# Antibody Fv designs against HoxL

This site on HoxL, a hydrogenase expression/formation protein from Cupriavidus necator, poses a mixed chemical problem. Its strands place nonpolar side chains beside glutamates and arginines, so a binder must cover a greasy surface while accommodating charges. A neighbouring helix offers leucines.

No binding was measured, and all structures and outcomes here are computed predictions.

Target: MCIGIPMQVMAIEPGYAVCAGRGERRRVSSALVGDCQQGDWLLVFLDSARERIDALRAHEIDATLDMLQAALLGLDASEAQPRFELPSAMAREDLAVLSNSRDSSSY

Starting Fv: VH: QVQLVQSGAEVKKPGASVKVSCKASGYTDPHNLTHWVRQAPGQGLEWMGYIFDANDFISYHQNFKDRVTMTRDTSISTAYMELSRLRSDDTAVYYCARIDDDSTGLYLLAIWGQGTTVTVSS VL: DIVMSQSPSSLSASVGDRVTITCKSSQSLFSITTLRNNLAWYQQKPGKSPKLLIYWADTLESGVPDRFSGSGSGTDFTLTISSLQPEDFATYYCQQYKDEPTFGQGTKLEIK

Modelled complex:
Amino acid sequence: MCIGIPMQVMAIEPGYAVCAGRGERRRVSSALVGDCQQGDWLLVFLDSARERIDALRAHEIDATLDMLQAALLGLDASEAQPRFELPSAMAREDLAVLSNSRDSSSY
Amino acid sequence: QVQLVQSGAEVKKPGASVKVSCKASGYTDPHNLTHWVRQAPGQGLEWMGYIFDANDFISYHQNFKDRVTMTRDTSISTAYMELSRLRSDDTAVYYCARIDDDSTGLYLLAIWGQGTTVTVSS
Amino acid sequence: DIVMSQSPSSLSASVGDRVTITCKSSQSLFSITTLRNNLAWYQQKPGKSPKLLIYWADTLESGVPDRFSGSGSGTDFTLTISSLQPEDFATYYCQQYKDEPTFGQGTKLEIK
């Protein structure tokens, strides 16, 4: 999945940052953002930090991701016929297709 | 596997402070963190915050931000939680907890200490 | 904060019974980055610390008997014990870990 998420730097290693965001902890490559420090916010795609952002921008991106997720889950519930509780795999599949087919860019 | 061993029970008066320790035995991943969770008698679980093992990256729950201080001593693999200006409703069992060393979830509490009972009474 | 509500608050059952406990969250626990639900279940016996049973809503923690299972997605989740054993007498908590942890109020399971 190639969706950028805001993550905050917890620790620095050579060439990497250990980051927290949206309930995740990731070790990400810091090669593209250069020097960063504990407390910095990064925009992370997969396992790579692409951009340093400030806290306000991180909050705005998080809010946008929450709205996107709510809209996608609403579409799944709306389109699912009453045959069934949608499996988690269908929800993941729908999100993967949307992410892949519309924004297949490296950001 | 990692085991978390906490300090012993404490009895305190209102207005005092308490400092609970949590020692990780076994091995330590520098990318792990120590969470603190409390449970008042007959009540559910309340998350208080975490501290990163390798440095002073800390996240406090808003409700405890003014009264809690979390610290660590990496040389002895020990985290500490200090709660100041104690009140009777701070009477609870205080747990430390850790996530798995792999990245399964920042807040997924896989490993728990045995708990430290803190009693606040006159 | 994400509010977690459990049902029932207590229940009595016999050894061998199938038991279900439900948990509702005030927000979807689904993550678009992991495609999983950030929901865990814990067992706590009297005088003991909580023990992780299930994470990602349906994944069994290592060493947990397979009579325990989890299901659900989004905002609605279920813990099932397929054949209740005497050692399953405990209080069960759900927890969301999409954001700063919040727990359900607990379900006390008593054996008749």

H: and L: mark the binder's heavy and light chains, numbered sequentially; unprefixed residues are the target's. In the starting design, which is the first lead, the heavy chain covers M10, V18 and G23 to R25, while CDR-L1 reaches the helix at Q69 and L73.

## Trial 1: H:S103V + H:L106Y + L:L35W + L:K98T

In CDR-H3, H:L106 rests on A20 and G23 to R25, and H:S103 grazes R25. L:K98 brushes R22, G23 and Q69, while L:L35 has no steady partner. The variant behaves as a severely compromised binder in the prediction. H:Y106 adds M10, L:W35 reaches M1 and L72, and H:Y107 loses G23. The larger rings may crowd the fit, but no swap is isolated.

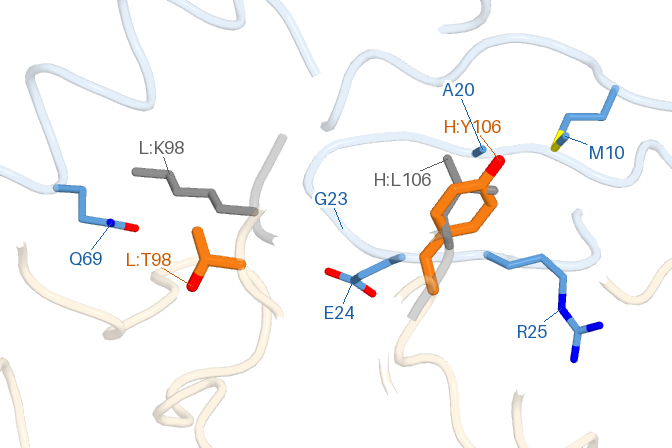
H:L106Y and L:K98T near M10, G23, R25 and Q69, with old side chains gray, new ones orange and target residues blue. Only one of the repeated predictions is pictured each time, with dashes for its possible hydrogen bonds; the discussion ignores those that don't recur across predictions.

## Trial 2: H:D101W + H:L106M + L:I32L + L:N37S

H:D101 hydrogen-bonds to R25 through its backbone, and H:L106 lies against the same arginine. L:I32 touches I3 and Q69; L:N37 has no lasting contact. The change is predicted to hurt binding. Both new heavy-chain residues loosen their hold on R25, as does H:I99, while L:L32 trades I3 for L65, L68 and L98. The weaker grip on R25 plausibly contributes.

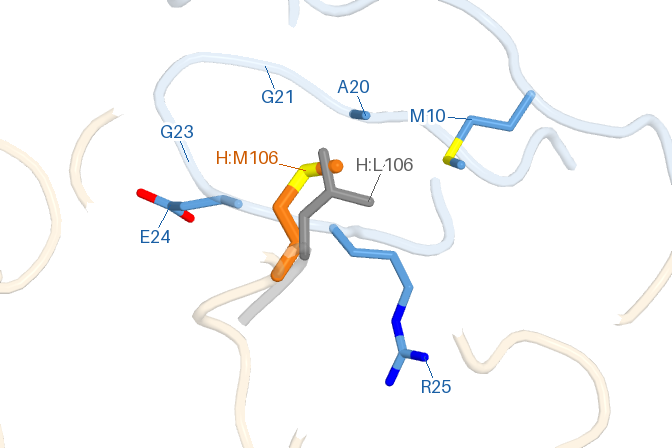
H:L106M beside A20, G23, E24 and R25.

## Trial 3: L:I32L

This swap alone replaces the CDR-L1 isoleucine lying against I3 and Q69. With leucine in place, the modelled binder underperforms the current lead. L:L32 keeps Q69 but exchanges I3 for L73, and the H:D101 bond to R25 disappears. Moving the side-chain branch may shift how this version of the Fv sits.

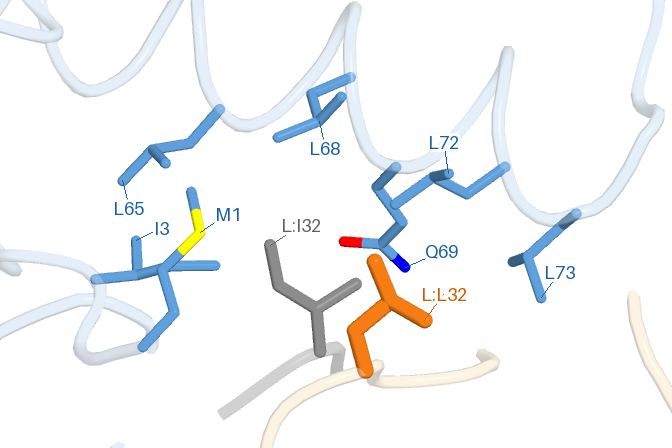
L:I32L among I3, Q69, L72 and L73.

## Trial 4: H:N55S + H:I99P + H:G105E + L:S31T

H:N55 hydrogen-bonds to the M10 backbone, and H:I99 leans on R25. H:G105 skims G23, and L:S31 skims E24 and Q69. The variant brings no predicted gain or loss and is set aside. H:S55 keeps the M10 bond and adds A11 and Q38. H:P99 largely releases R25, but H:N32 and H:L33 engage it, so gains and losses may cancel.

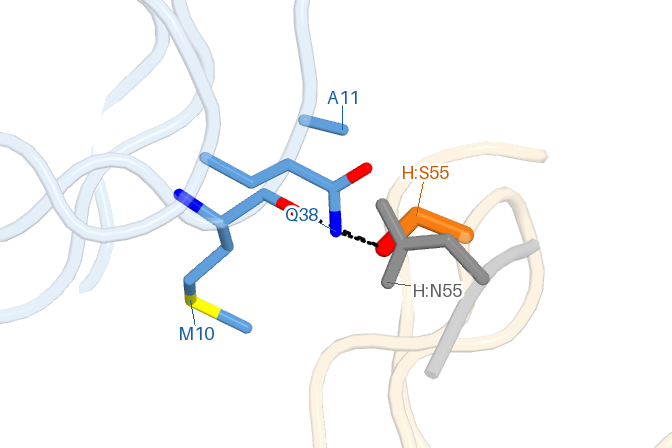
H:N55S beside M10, A11 and Q38.

## Trial 5: H:H31F

In CDR-H1, H:H31 lies on E13 and V18, hydrogen-bonds to E13, and bonds to R25 through its backbone. The computed outcome leaves the complex about as stable as before. Phenylalanine keeps everything except the E13 hydrogen bond, suggesting that ring packing can suffice here.

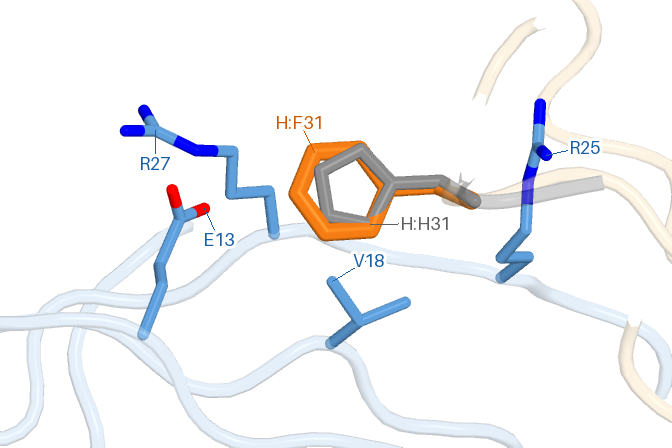
H:H31F with E13, V18, R25 and R27.

## Trial 6: H:D101Y

The CDR-H3 aspartate holds R25 through its backbone. For the tyrosine variant, predicted affinity stays level with the current lead. The bond survives, probably because it needs no particular side chain. Elsewhere, the light chain gains bonds to S104 and S105 but loses contacts with L73 and E24.

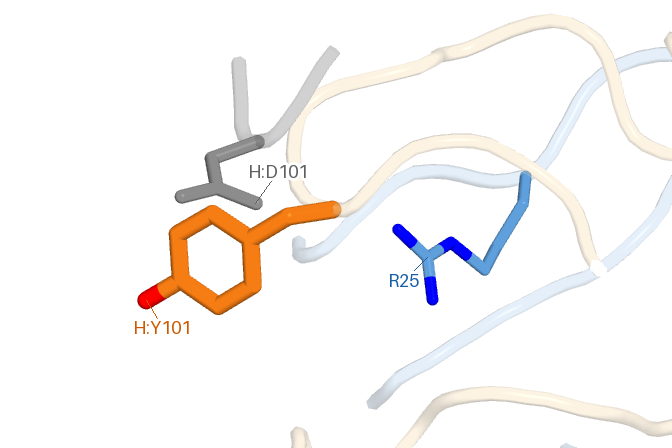
H:D101Y next to R25.

## Trial 7: H:S103Q

H:S103 makes only glancing contact with R25. The glutamine variant behaves as a compromised binder in the model. Its backbone gains a hydrogen bond to R25, so the contacts do not explain the decline.

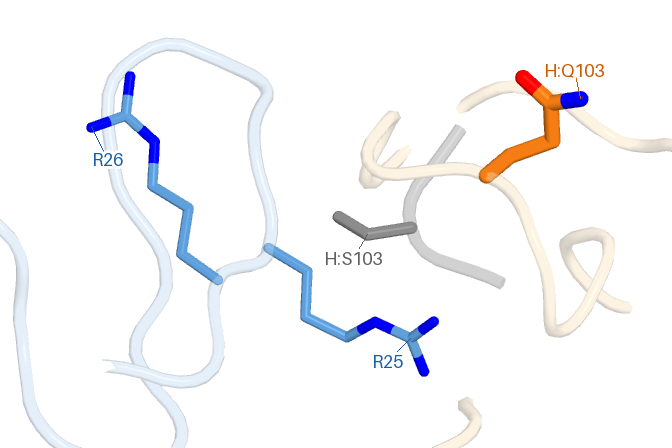
H:S103Q near R25 and R26.

## Trial 8: H:H31D

Aspartate replaces the histidine that sits on E13 and V18. The change is predicted to hurt binding badly. H:D31 keeps its backbone bond to R25 but loses the ring packing and puts a negative charge close to E13. Since phenylalanine is tolerated, repulsion and lost packing are likelier causes than the missing E13 hydrogen bond.

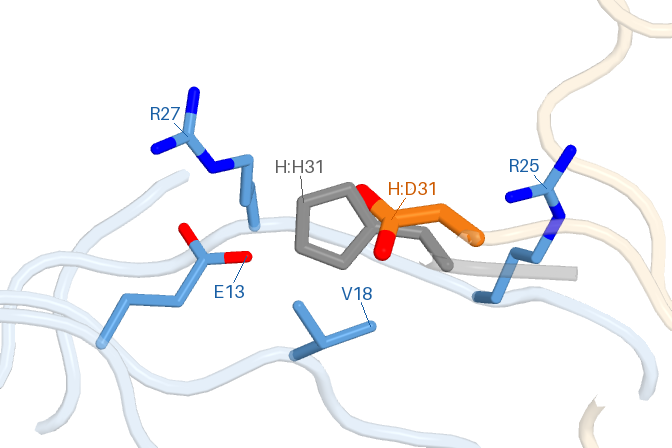
H:H31D with E13, V18, R25 and R27.

## Trial 9: H:F52I

In CDR-H2, H:F52 covers M10, A11 and V18. With isoleucine in place, the binder is expected to match the current lead, still the starting design. H:I52 touches only M10, while H:H31 picks up A11. An aliphatic side chain appears sufficient against the methionine.

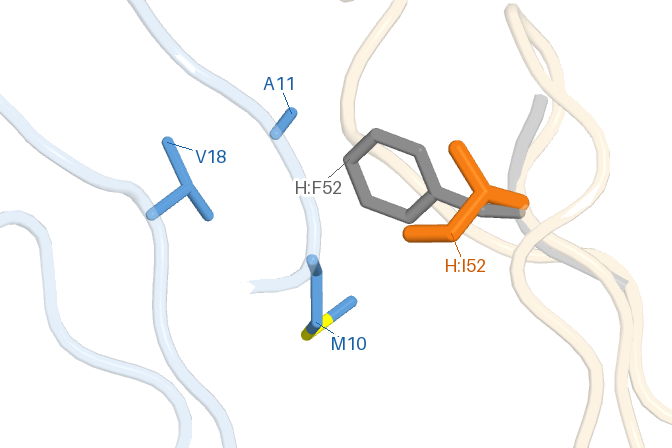
H:F52I facing M10, A11 and V18.

## Trial 10: H:H31Y + H:F52L + H:A54G + L:I32L

H:H31 and H:F52 together cover M10, A11, E13 and V18. L:I32 meets I3 and Q69, and H:A54 has no steady contact. This variant is a keeper, predicted to bind better, and all four swaps enter the current lead.

H:Y31 retains the E13 hydrogen bond and adds A11, while H:L52 touches only M10. L:L32 holds both I3 and Q69, unlike in trial 3, so its effect may depend on its surroundings. H:G54 could relax CDR-H2, but no single swap can take the credit.

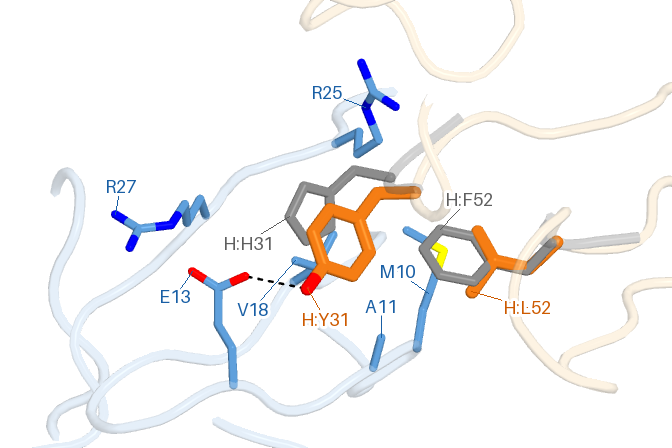
H:H31Y and H:F52L over M10, A11, E13 and V18.

## Trial 11: L:T59K

L:T59 in CDR-L2 has no stable target contact. The computed outcome is a slightly destabilized complex. Lysine finds no partner either, and packing elsewhere on I3 and L73 slips, so any effect is probably indirect.

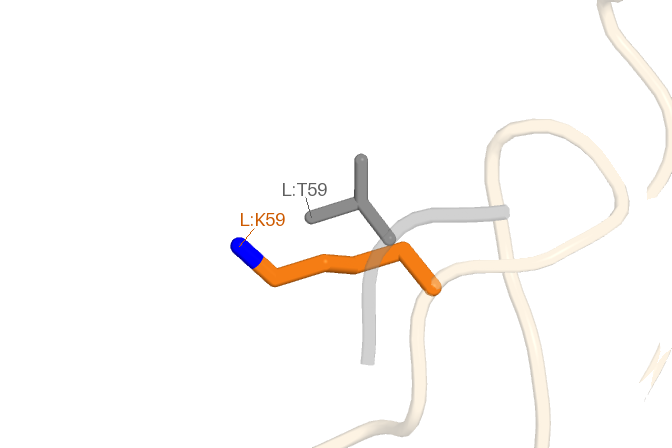
L:T59K, with no target residue close enough to draw.

## Trial 12: H:Y31F + H:I99P + H:D101P + L:S31T

H:Y31 covers A11, E13 and V18 and bonds to E13. H:I99 and H:D101 engage R25, and L:S31 brushes Q69. Predicted affinity falls far below that of the current lead. H:F31 reaches R27 but loses the E13 bond, H:P99 scarcely meets R25, and H:N55 releases the M10 backbone. Two prolines may overconstrain CDR-H3, although their effect is not isolated.

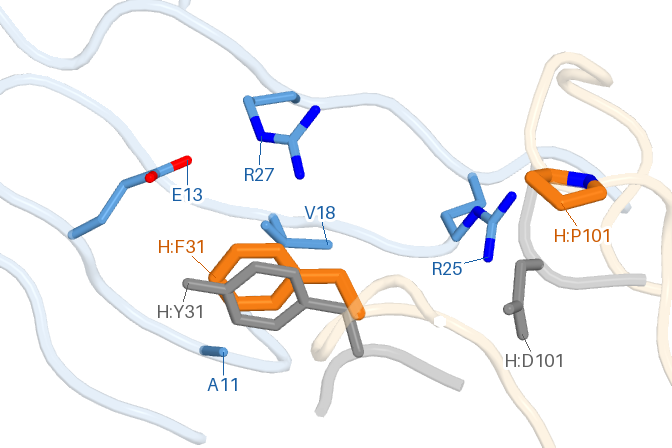
H:Y31F and H:D101P near E13, V18, R25 and R27.

## Trial 13: H:Y31H

The tyrosine on A11, E13 and V18 reverts to histidine. In the model, the variant behaves as a slightly improved binder and becomes the current lead. Histidine keeps the same contacts, and H:L106 regains R25, so the smaller ring may fit a little more easily. Tyrosine is therefore unlikely to explain the gain in trial 10.

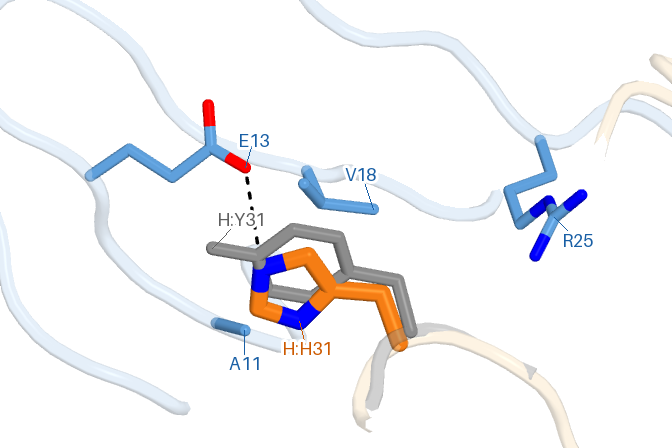
H:Y31H with A11, E13, V18 and R25.

## Trial 14: H:D56S + H:D100E + H:D101P + L:T59K

The backbones of H:D100 and H:D101 both bond to R25. H:D56 grazes Q38, and L:T59 has no partner. The change hurts predicted binding. The Fv adopts a different pose, with H:E100 brushing R27 and the H:P101 backbone bonding to it. An altered CDR-H3 shape may be what costs these residues R25.

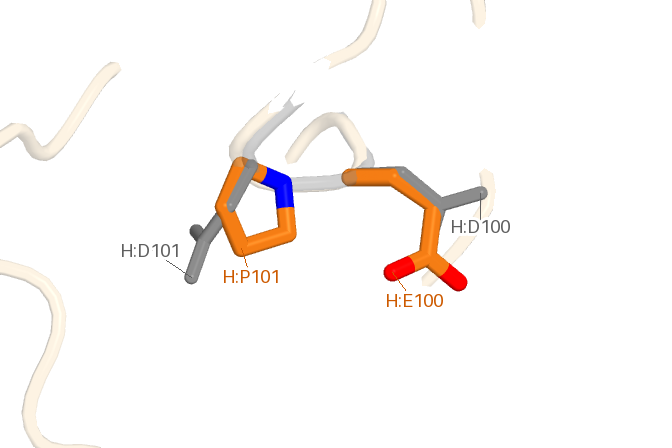
H:D101P and H:D100E, with the old binder overlaid on the new pose and no target residue close enough to draw.

## Trial 15: L:T59K

The noncontacting threonine is swapped alone again, now with histidine at H:31. With lysine in place, the modelled binder matches the current lead, and the swap is not kept. L:K59 still has no steady contact, consistent with a position that offers little.

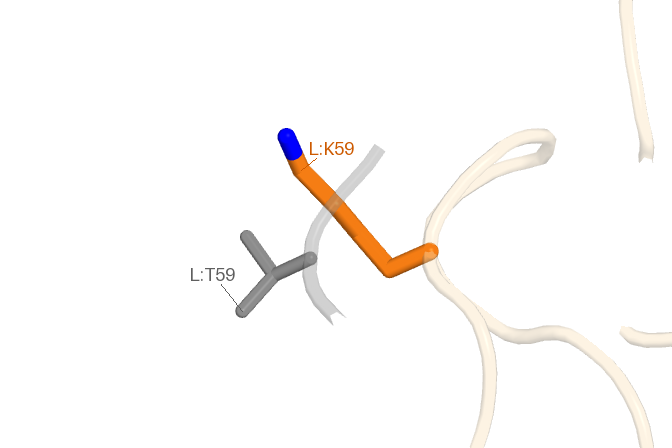
L:T59K in CDR-L2, with no target residue in drawing range.

## Trial 16: H:G105A

H:G105 in CDR-H3 lightly touches G23. The alanine variant is a keeper, expected to bind better, and becomes the current lead. Its G23 contact remains slight, while L:L32 gains L72. Alanine may favor a loop shape suited to binding, as direct packing explains little.

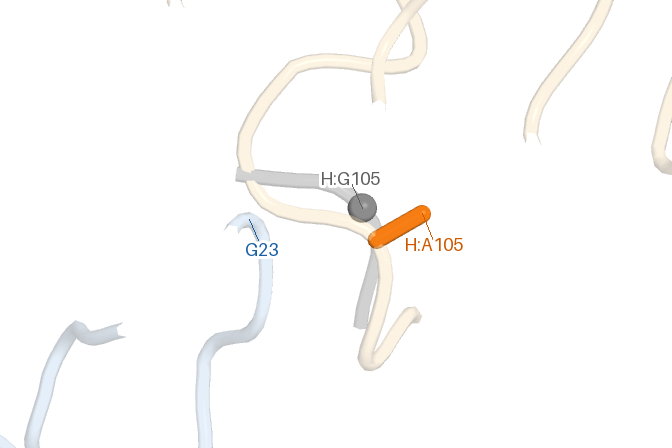
H:G105A beside G23.

## The design with H:F52L + H:A54G + H:G105A + L:I32L

The best design overall is predicted to bind far better than the start, and its interface is modelled with confidence.

Final Fv: VH: QVQLVQSGAEVKKPGASVKVSCKASGYTDPHNLTHWVRQAPGQGLEWMGYILDGNDFISYHQNFKDRVTMTRDTSISTAYMELSRLRSDDTAVYYCARIDDDSTALYLLAIWGQGTTVTVSS VL: DIVMSQSPSSLSASVGDRVTITCKSSQSLFSLTTLRNNLAWYQQKPGKSPKLLIYWADTLESGVPDRFSGSGSGTDFTLTISSLQPEDFATYYCQQYKDEPTFGQGTKLEIK

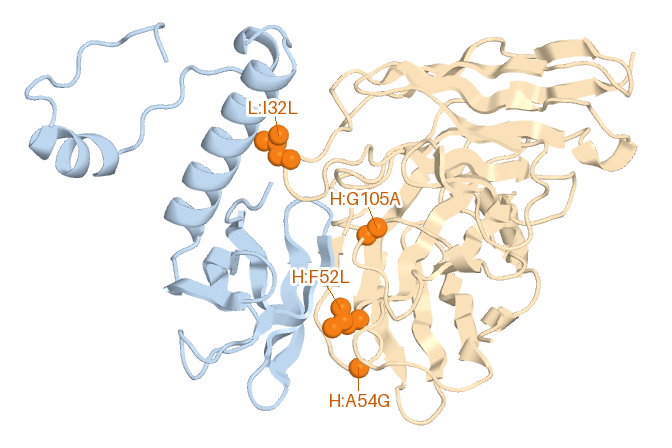
The whole complex, with HoxL pale blue, the Fv pale orange and side chains that differ from the start as orange spheres.

## What HoxL wants from a binder

The predictions favor a CDR-H3 that holds R25 through the backbones of H:100, H:101, H:103 and H:104. Nonpolar H:I99 and H:L106 flank the arginine, H:L106 also bonds to the G23 backbone, and alanine is preferred to glycine at H:105.

On the strands, they favor a ring at H:31, with histidine slightly ahead of tyrosine. Hydrophobic H:52 and H:57 cover M10, and a small polar H:55 bonds to its backbone. In CDR-L1, L:F30 and L:L32 supply nonpolar contact with the helix, preferably keeping I3 too, while L:T33 hydrogen-bonds to E24.

The predictions disfavor an acid at H:31, glutamine at H:103 and L:I32L alone in the starting design. Proline at H:101 and replacements of H:L106 appear only in combinations that fare worse, so they are suspect but individually untested.